User: The target is a TonB C-terminal domain-containing protein from Mucilaginibacter.

Target sequence: MKKNNYCIKLIMMISFLALNNVPGWCIGYIKNGSQSNLQSDSDVTTGRIYRAIYNTYNNPYYWKKSLKPTFTTLKIDVSKKGSITDIRFSDSADSLFKAEFEQNIKKFRSIADQWVKSKSYKGISLLIPVYYETKYELKPTVGYDDVEFVLKFNKKAFTGNTVLLRPVTIRVLNNGNS

Starting minibinder: MDDDSRQFTLSVVELSNGVLVIYVEDKKGEKYRFVLSKSKMKEEDLHLNLLELLDKIHKFLQKKNLKN

The predicted pose of the binder on its target:
Amino acid sequence: MKKNNYCIKLIMMISFLALNNVPGWCIGYIKNGSQSNLQSDSDVTTGRIYRAIYNTYNNPYYWKKSLKPTFTTLKIDVSKKGSITDIRFSDSADSLFKAEFEQNIKKFRSIADQWVKSKSYKGISLLIPVYYETKYELKPTVGYDDVEFVLKFNKKAFTGNTVLLRPVTIRVLNNGNS
Amino acid sequence: MDDDSRQFTLSVVELSNGVLVIYVEDKKGEKYRFVLSKSKMKEEDLHLNLLELLDKIHKFLQKKNLKN
């Protein structure tokens, strides 16, 4: 079975077949078996979102700044008119993690605008869980309180109309950390 | 345009006893409840269990969409 040919309409079910460290060719798709092109070709805008998030943290410049395991949720709020009104991480993301994303925010916003338009999202929050860790399996420092912050925004637990997307997992090798 | 219309009402509630509850209500009014009990888990496994729970919820909602 080739994972890169999943027939499901979601591209993220394929991205893990990236085999080791190839980010986000997020898909096999098969229709009948080999799948609707939706998984990779027809849903290119979703794939660009995942690739943008993945490449932000699968990045040697970030690894030099932080090897701290991070589990958070990226929330993209879309107005009833179909415009993005906010992009933020949940309360579990530390300042270095957020600052790294901000360096590419203009490019990310452009990709996200196309994604939202392509999917006709309106009056909704898009939730993308993001998990970053080193391969060397240092135990995460996420304690009981930190885990609940994964789904808190401005100290409020999330509630609302949403699409919950596949988690993005970023695992990096610790090549002599600092 | 139903392929990504897995739009659901999602509500996260944390209880004082260390229980996290995620409520999901689909467009048909069907309600689902997913629970993570922090006190019944090793601290080192807690983030992975939540990650797995979010992945399960995503897959569950995906399956609901395909059946409909």

Advisor: All structures and binding outcomes here are computed predictions, not measurements.

User: Is binding up, down or flat after the binder swaps Ser11Lys, Val13Ile and Gln62Glu?

Advisor: Predicted flat, so the starting design stays. On the binder's first strand, Lys11 replaces serine's hydrogen bond to target Thr159 with simple packing, suggesting that bond is dispensable. The other positions make no lasting contact.

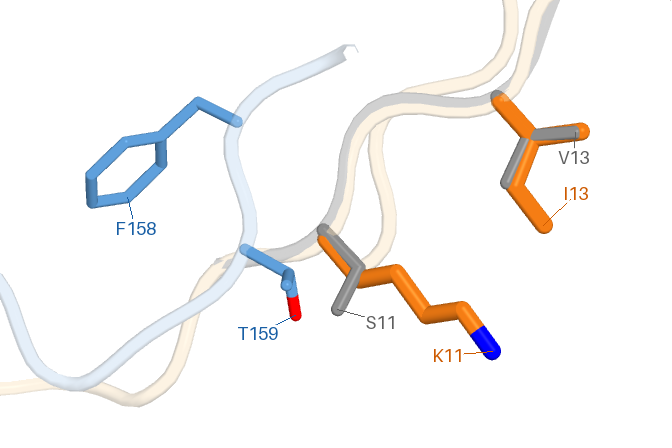
Ser11Lys and Val13Ile near target Phe158 and Thr159, with old side chains gray, new ones orange and target residues blue. Dashes in these pictures mark polar contacts in a single prediction; some don't hold up in repeat predictions, and the text doesn't count them.

User: Do Asp3Lys, Val35Thr and His47Ala make it a weaker binder?

Advisor: No, it is predicted to be stronger, and becomes the best design so far. In the binder's helix, His47 lies against target Phe71, whereas Ala47 meets target Val142 in a shifted pose. A smaller side chain may let the helix settle, though the other swaps, both out of contact, could contribute.

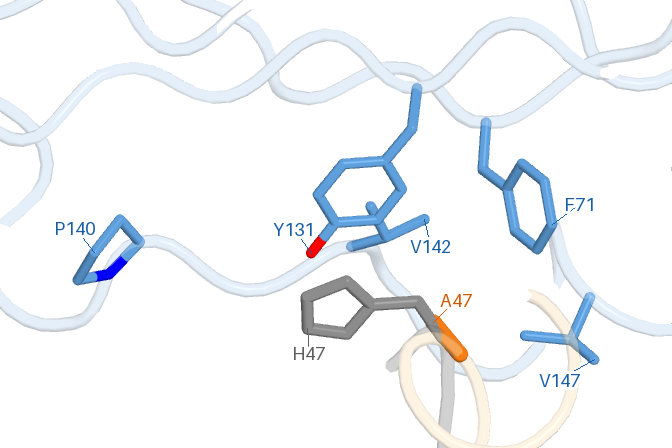
His47Ala with target Phe71, Tyr131 and Val142.

User: What's the effect of Glu44Arg, Leu48Met and Leu54Gln on binding?

Advisor: Strongly negative in the prediction, which finds no reliable pose. Before these helix swaps, Glu44 touches target Tyr144, Leu48 meets target Tyr131, and Leu54 covers target Phe71 and Pro129. Polar glutamine probably suits that greasy patch poorly, but no swap is isolated.

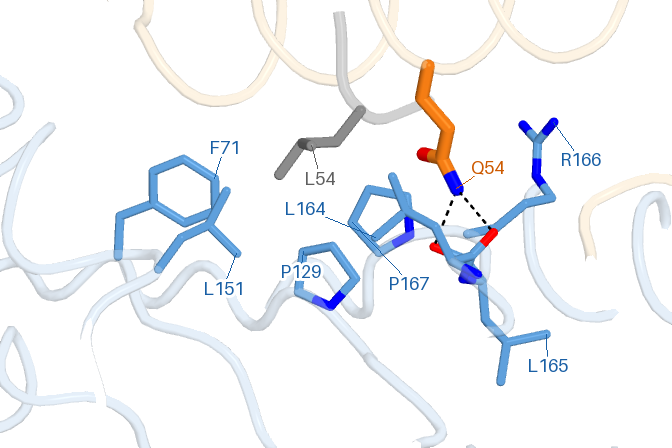
Leu54Gln with target Phe71, Pro129 and Leu164.

User: Predict the outcome of Leu10Gly and Glu44Ser on complex formation.

Advisor: It is predicted to be disfavored. Gly10 keeps the strand's backbone hydrogen bond to target Gly160 but loses leucine's packing against target Phe158 and Thr162. Glycine may also loosen the strand. Ser44 lets go of target Tyr144, and binder Glu14 loses its salt bridge to target Lys152.

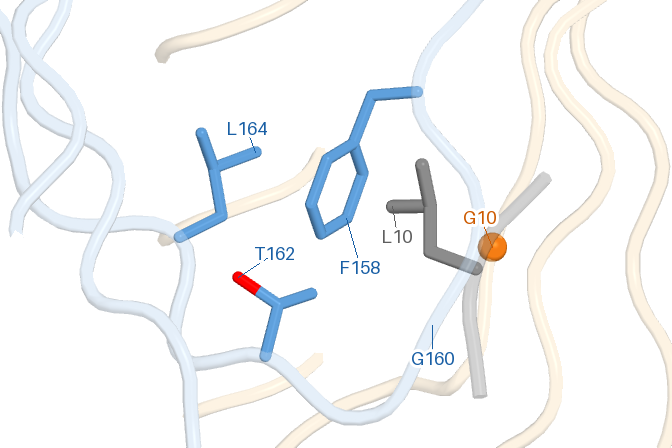
Leu10Gly with target Phe158, Gly160 and Thr162.

User: Would Phe8Leu, Glu43Ala, Glu44Ala and Leu48Met make binding worse or better?

Advisor: Neither, by the prediction. Leu8 retains the strand's backbone bond to target Thr162, while Ala43 and Met48 still reach target Tyr144 and Tyr131, respectively. Ala44 gives up target Tyr144 at no net cost, which points toward Leu54Gln and Leu10Gly in the earlier losses.

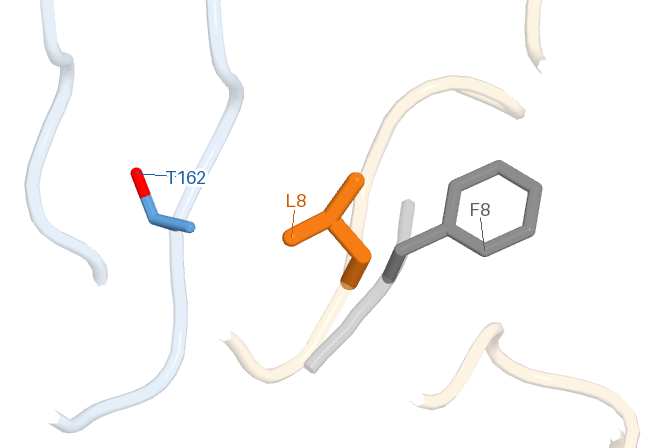
Phe8Leu beside target Thr162.

User: Does the Gln7Ala, Phe34Trp mutant bind more tightly than the best design so far?

Advisor: Yes, more tightly as modelled, and both swaps carry forward. In the binder's opening loop, Gln7 touches target Ile124 and Asn161. Ala7 instead takes over binder Phe8's backbone bond to target Thr162, and binder Ser5 pairs with target Leu164. This extended pairing may help, though Trp34, on the third strand and out of contact, could also matter.

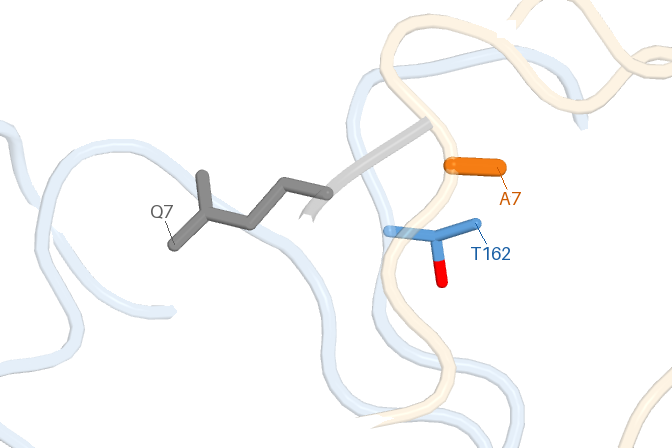
Gln7Ala beside target Thr162.

User: Up, down or flat after Leu48Met, Leu50Phe and Leu54Val?

Advisor: Predicted sharply down. Along the helix, Phe50 keeps target Phe71 and Val150 and adds Val147, but the shorter Val54 leaves target Phe71 and Pro129 for Leu164. Since Leu48Met is tolerated earlier, crowding at 50 or a gap at 54 seems likelier.

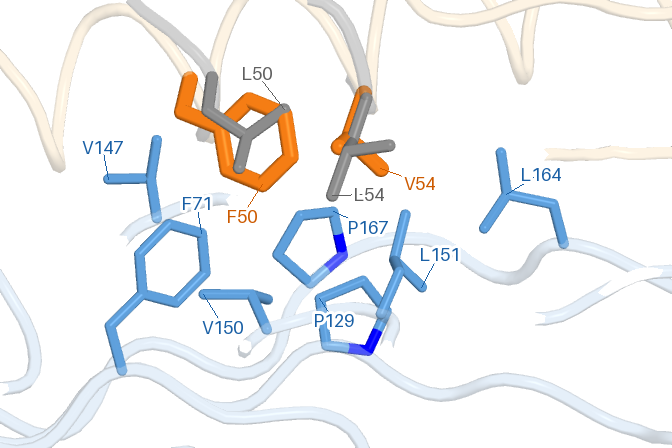
Leu50Phe and Leu54Val with target Phe71, Pro129, Val150 and Leu164.

User: Might Arg6Met and His58Lys weaken binding?

Advisor: Yes, it is predicted to be much weaker. Lys58 still lies along target Leu165 and Arg166, but loses histidine's hydrogen bonds to the target backbone and puts a positive charge near that arginine. In the loop, Met6 loses target Ile124, and the extended pairing disappears. Either swap could be responsible.

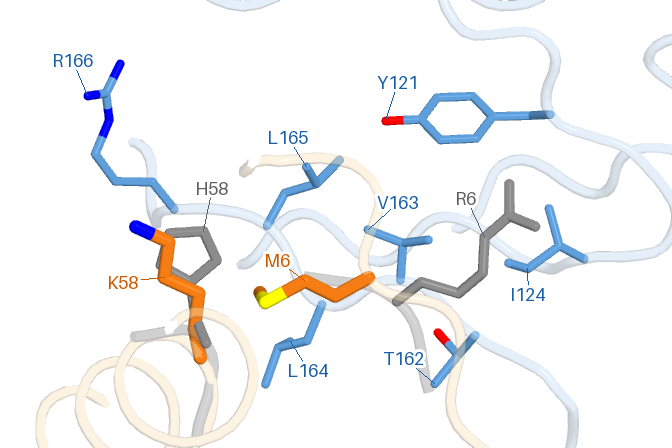
His58Lys and Arg6Met with target Ile124, Val163, Leu164 and Arg166.

User: What do Ala7Ser, Leu10Ile and Leu51Met do to binding?

Advisor: Neutral, as computed. Ser7 trades the backbone bond to target Thr162 for a hydrogen bond to target Asn161. Ile10 loses target Phe158 but keeps Thr162 and Leu164. In the helix, Met51 preserves leucine's contacts with target Phe71, Tyr131 and Pro167, so similar hydrophobic side chains seem acceptable.

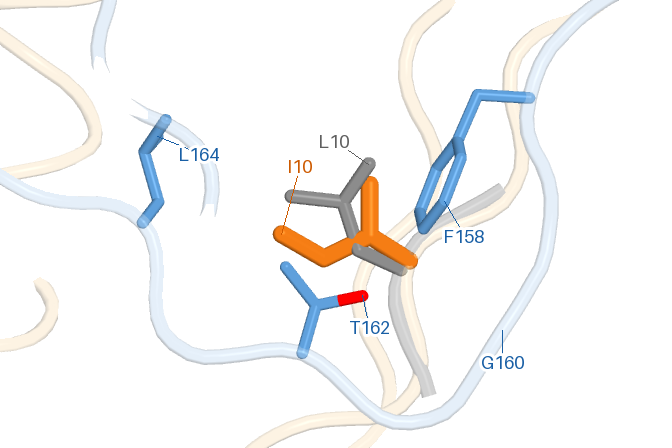
Leu10Ile with target Phe158, Thr162 and Leu164.

User: What do you predict for complex formation with Ser5Lys and Asp55Gln?

Advisor: It is predicted to be essentially unaffected. Gln55 rests against target Pro167 from the helix, as aspartate does. Lys5 drops the loop's bonds to target Leu164, while binder Phe8 regains target Thr162. The extended pairing therefore looks optional, making His58Lys the stronger suspect in that earlier loss.

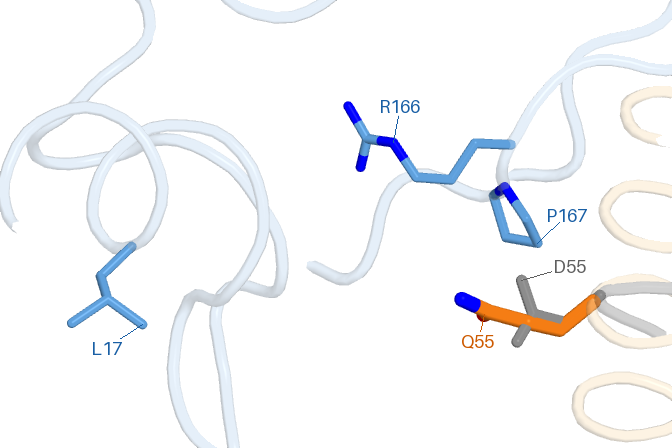
Asp55Gln with target Arg166 and Pro167.

User: Would binding be worse or better with Ser5Met, Ile22Trp and Leu51Phe?

Advisor: Far worse, the prediction says. Met5 loses target Leu164, Trp22 on the second strand presses against target Leu151, which isoleucine only grazes, and Phe51 keeps leucine's partners. The pose shifts, and binder Leu10 and Val12 lose some packing. The bulky rings may push the surfaces apart, but the contacts don't single out either.

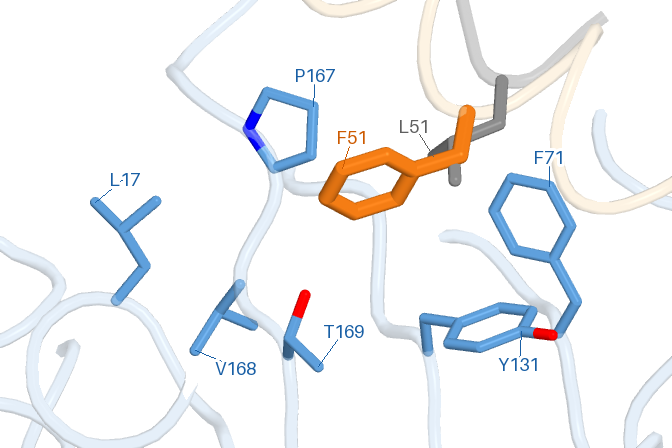
Leu51Phe with target Phe71, Tyr131 and Pro167.

User: Does the Asp4Asn, Arg6Glu, Leu10Met, Ser37Asp mutant bind more tightly?

Advisor: Yes, it is predicted to, and it becomes the best design so far. Glu6 takes over from Asp4 the salt bridge to target Lys119 and the hydrogen bond to target Tyr121. An acid plausibly suits that lysine's neighborhood better than arginine. Met10 keeps target Phe158 and Thr162, and Asp37 stays out of contact. No swap earns the credit alone.

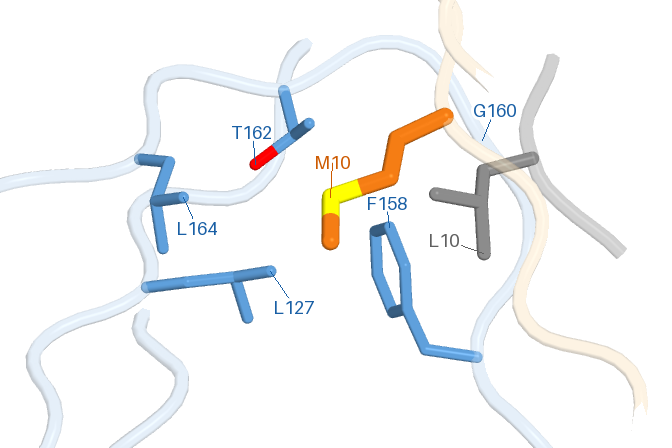
Leu10Met with target Leu127, Phe158 and Thr162.

User: Up, down or flat after Met10Gln, Glu14Arg, Glu44Asp and Leu51Glu?

Advisor: Predicted far down. Gln10 only skims the target residues that methionine grips, and Arg14 loses the strand's salt bridge to target Lys152. Glu51 hydrogen-bonds to target Thr169 but leaves Tyr131, placing a charge beside Phe71. These changes probably outweigh Asp44's new contact with target Lys139.

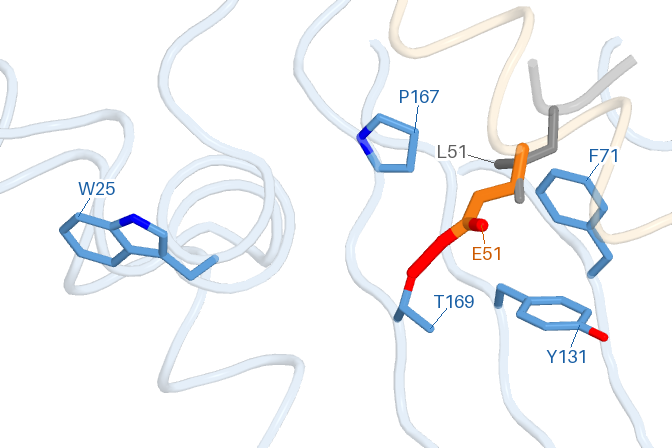
Leu51Glu with target Phe71, Tyr131, Pro167 and Thr169.

User: Could Ser11Glu, Glu30Arg and Glu52Asp make it a weaker binder?

Advisor: Not weaker, just about equivalent in the model. Glu11 touches target Thr159 without serine's hydrogen bond, as lysine does, so either charge seems tolerable there. Positions 30 and 52 have no lasting target contact.

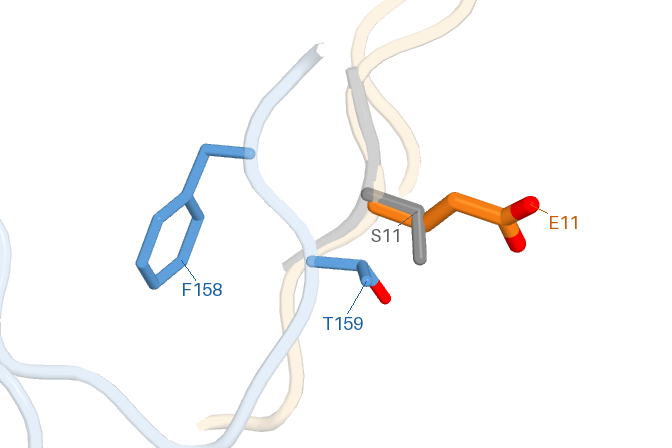
Ser11Glu with target Phe158 and Thr159.

User: What's the effect of Arg33Glu, Asp55Gln and Lys56Asp?

Advisor: Predicted neutral. Gln55 again stays against target Pro167. The charge reversals, on the third strand and the helix, have no steady target partner, which may be why they matter little.

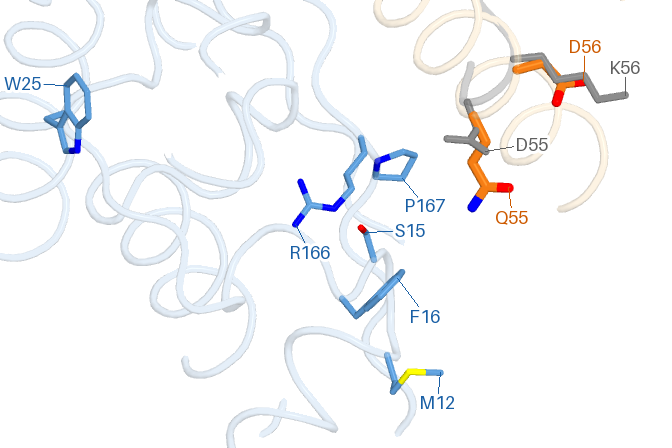
Asp55Gln and Lys56Asp with target Arg166 and Pro167.

User: Predict how Met41Val and Asp55Gln affect complex formation.

Advisor: No real change is expected. Loop position 41 stays clear of the target with either residue, and Gln55 keeps target Pro167, a contact that apparently needs no charge.

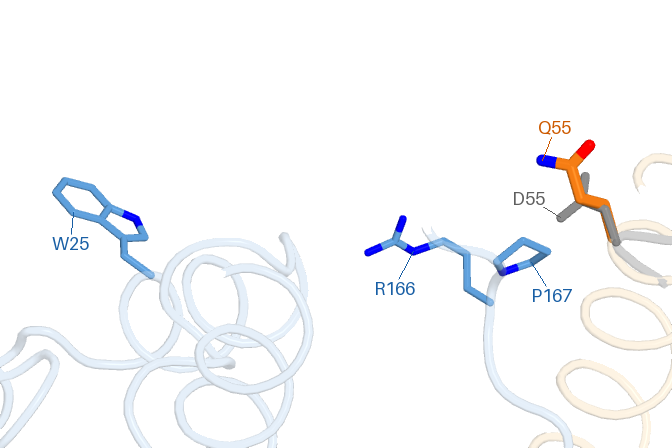
Asp55Gln with target Trp25, Arg166 and Pro167.

User: Which design is best overall, and what does this target want?

Advisor: The best carries Asp3Lys, Asp4Asn, Arg6Glu, Gln7Ala, Leu10Met, Phe34Trp, Val35Thr, Ser37Asp and His47Ala, and is predicted to bind far better than the start.

Final sequence: MDKNSEAFTMSVVELSNGVLVIYVEDKKGEKYRWTLDKSKMKEEDLALNLLELLDKIHKFLQKKNLKN

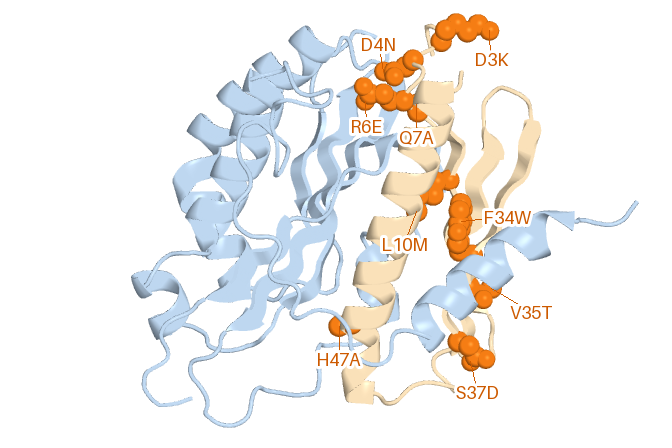
The final complex, with the target pale blue, the binder pale orange and side chains that differ from the start as orange spheres.

The predictions favor a binder strand whose positions 8, 10 and 12 pair with the backbone of target Thr162, Gly160 and Phe158, with methionine, leucine or isoleucine at 10. Around it, the favored design sets binder Glu6, Glu14 and Lys38 against target Lys119, Lys152 and Glu148, respectively.

On the helix, they favor leucines at 50, 51 and 54 over the target's hydrophobic patch around Phe71 and Pro129, with methionine acceptable at 48 or 51. Small Ala47 and a His58 that bonds to the target backbone complete that face, while binder positions 11 and 55 are more forgiving.

Because the swaps come in groups, what to avoid is inferred: glycine or glutamine at 10, polar residues at 51 or 54, valine at 54, large rings at 22, 50 or 51, and lysine at 58.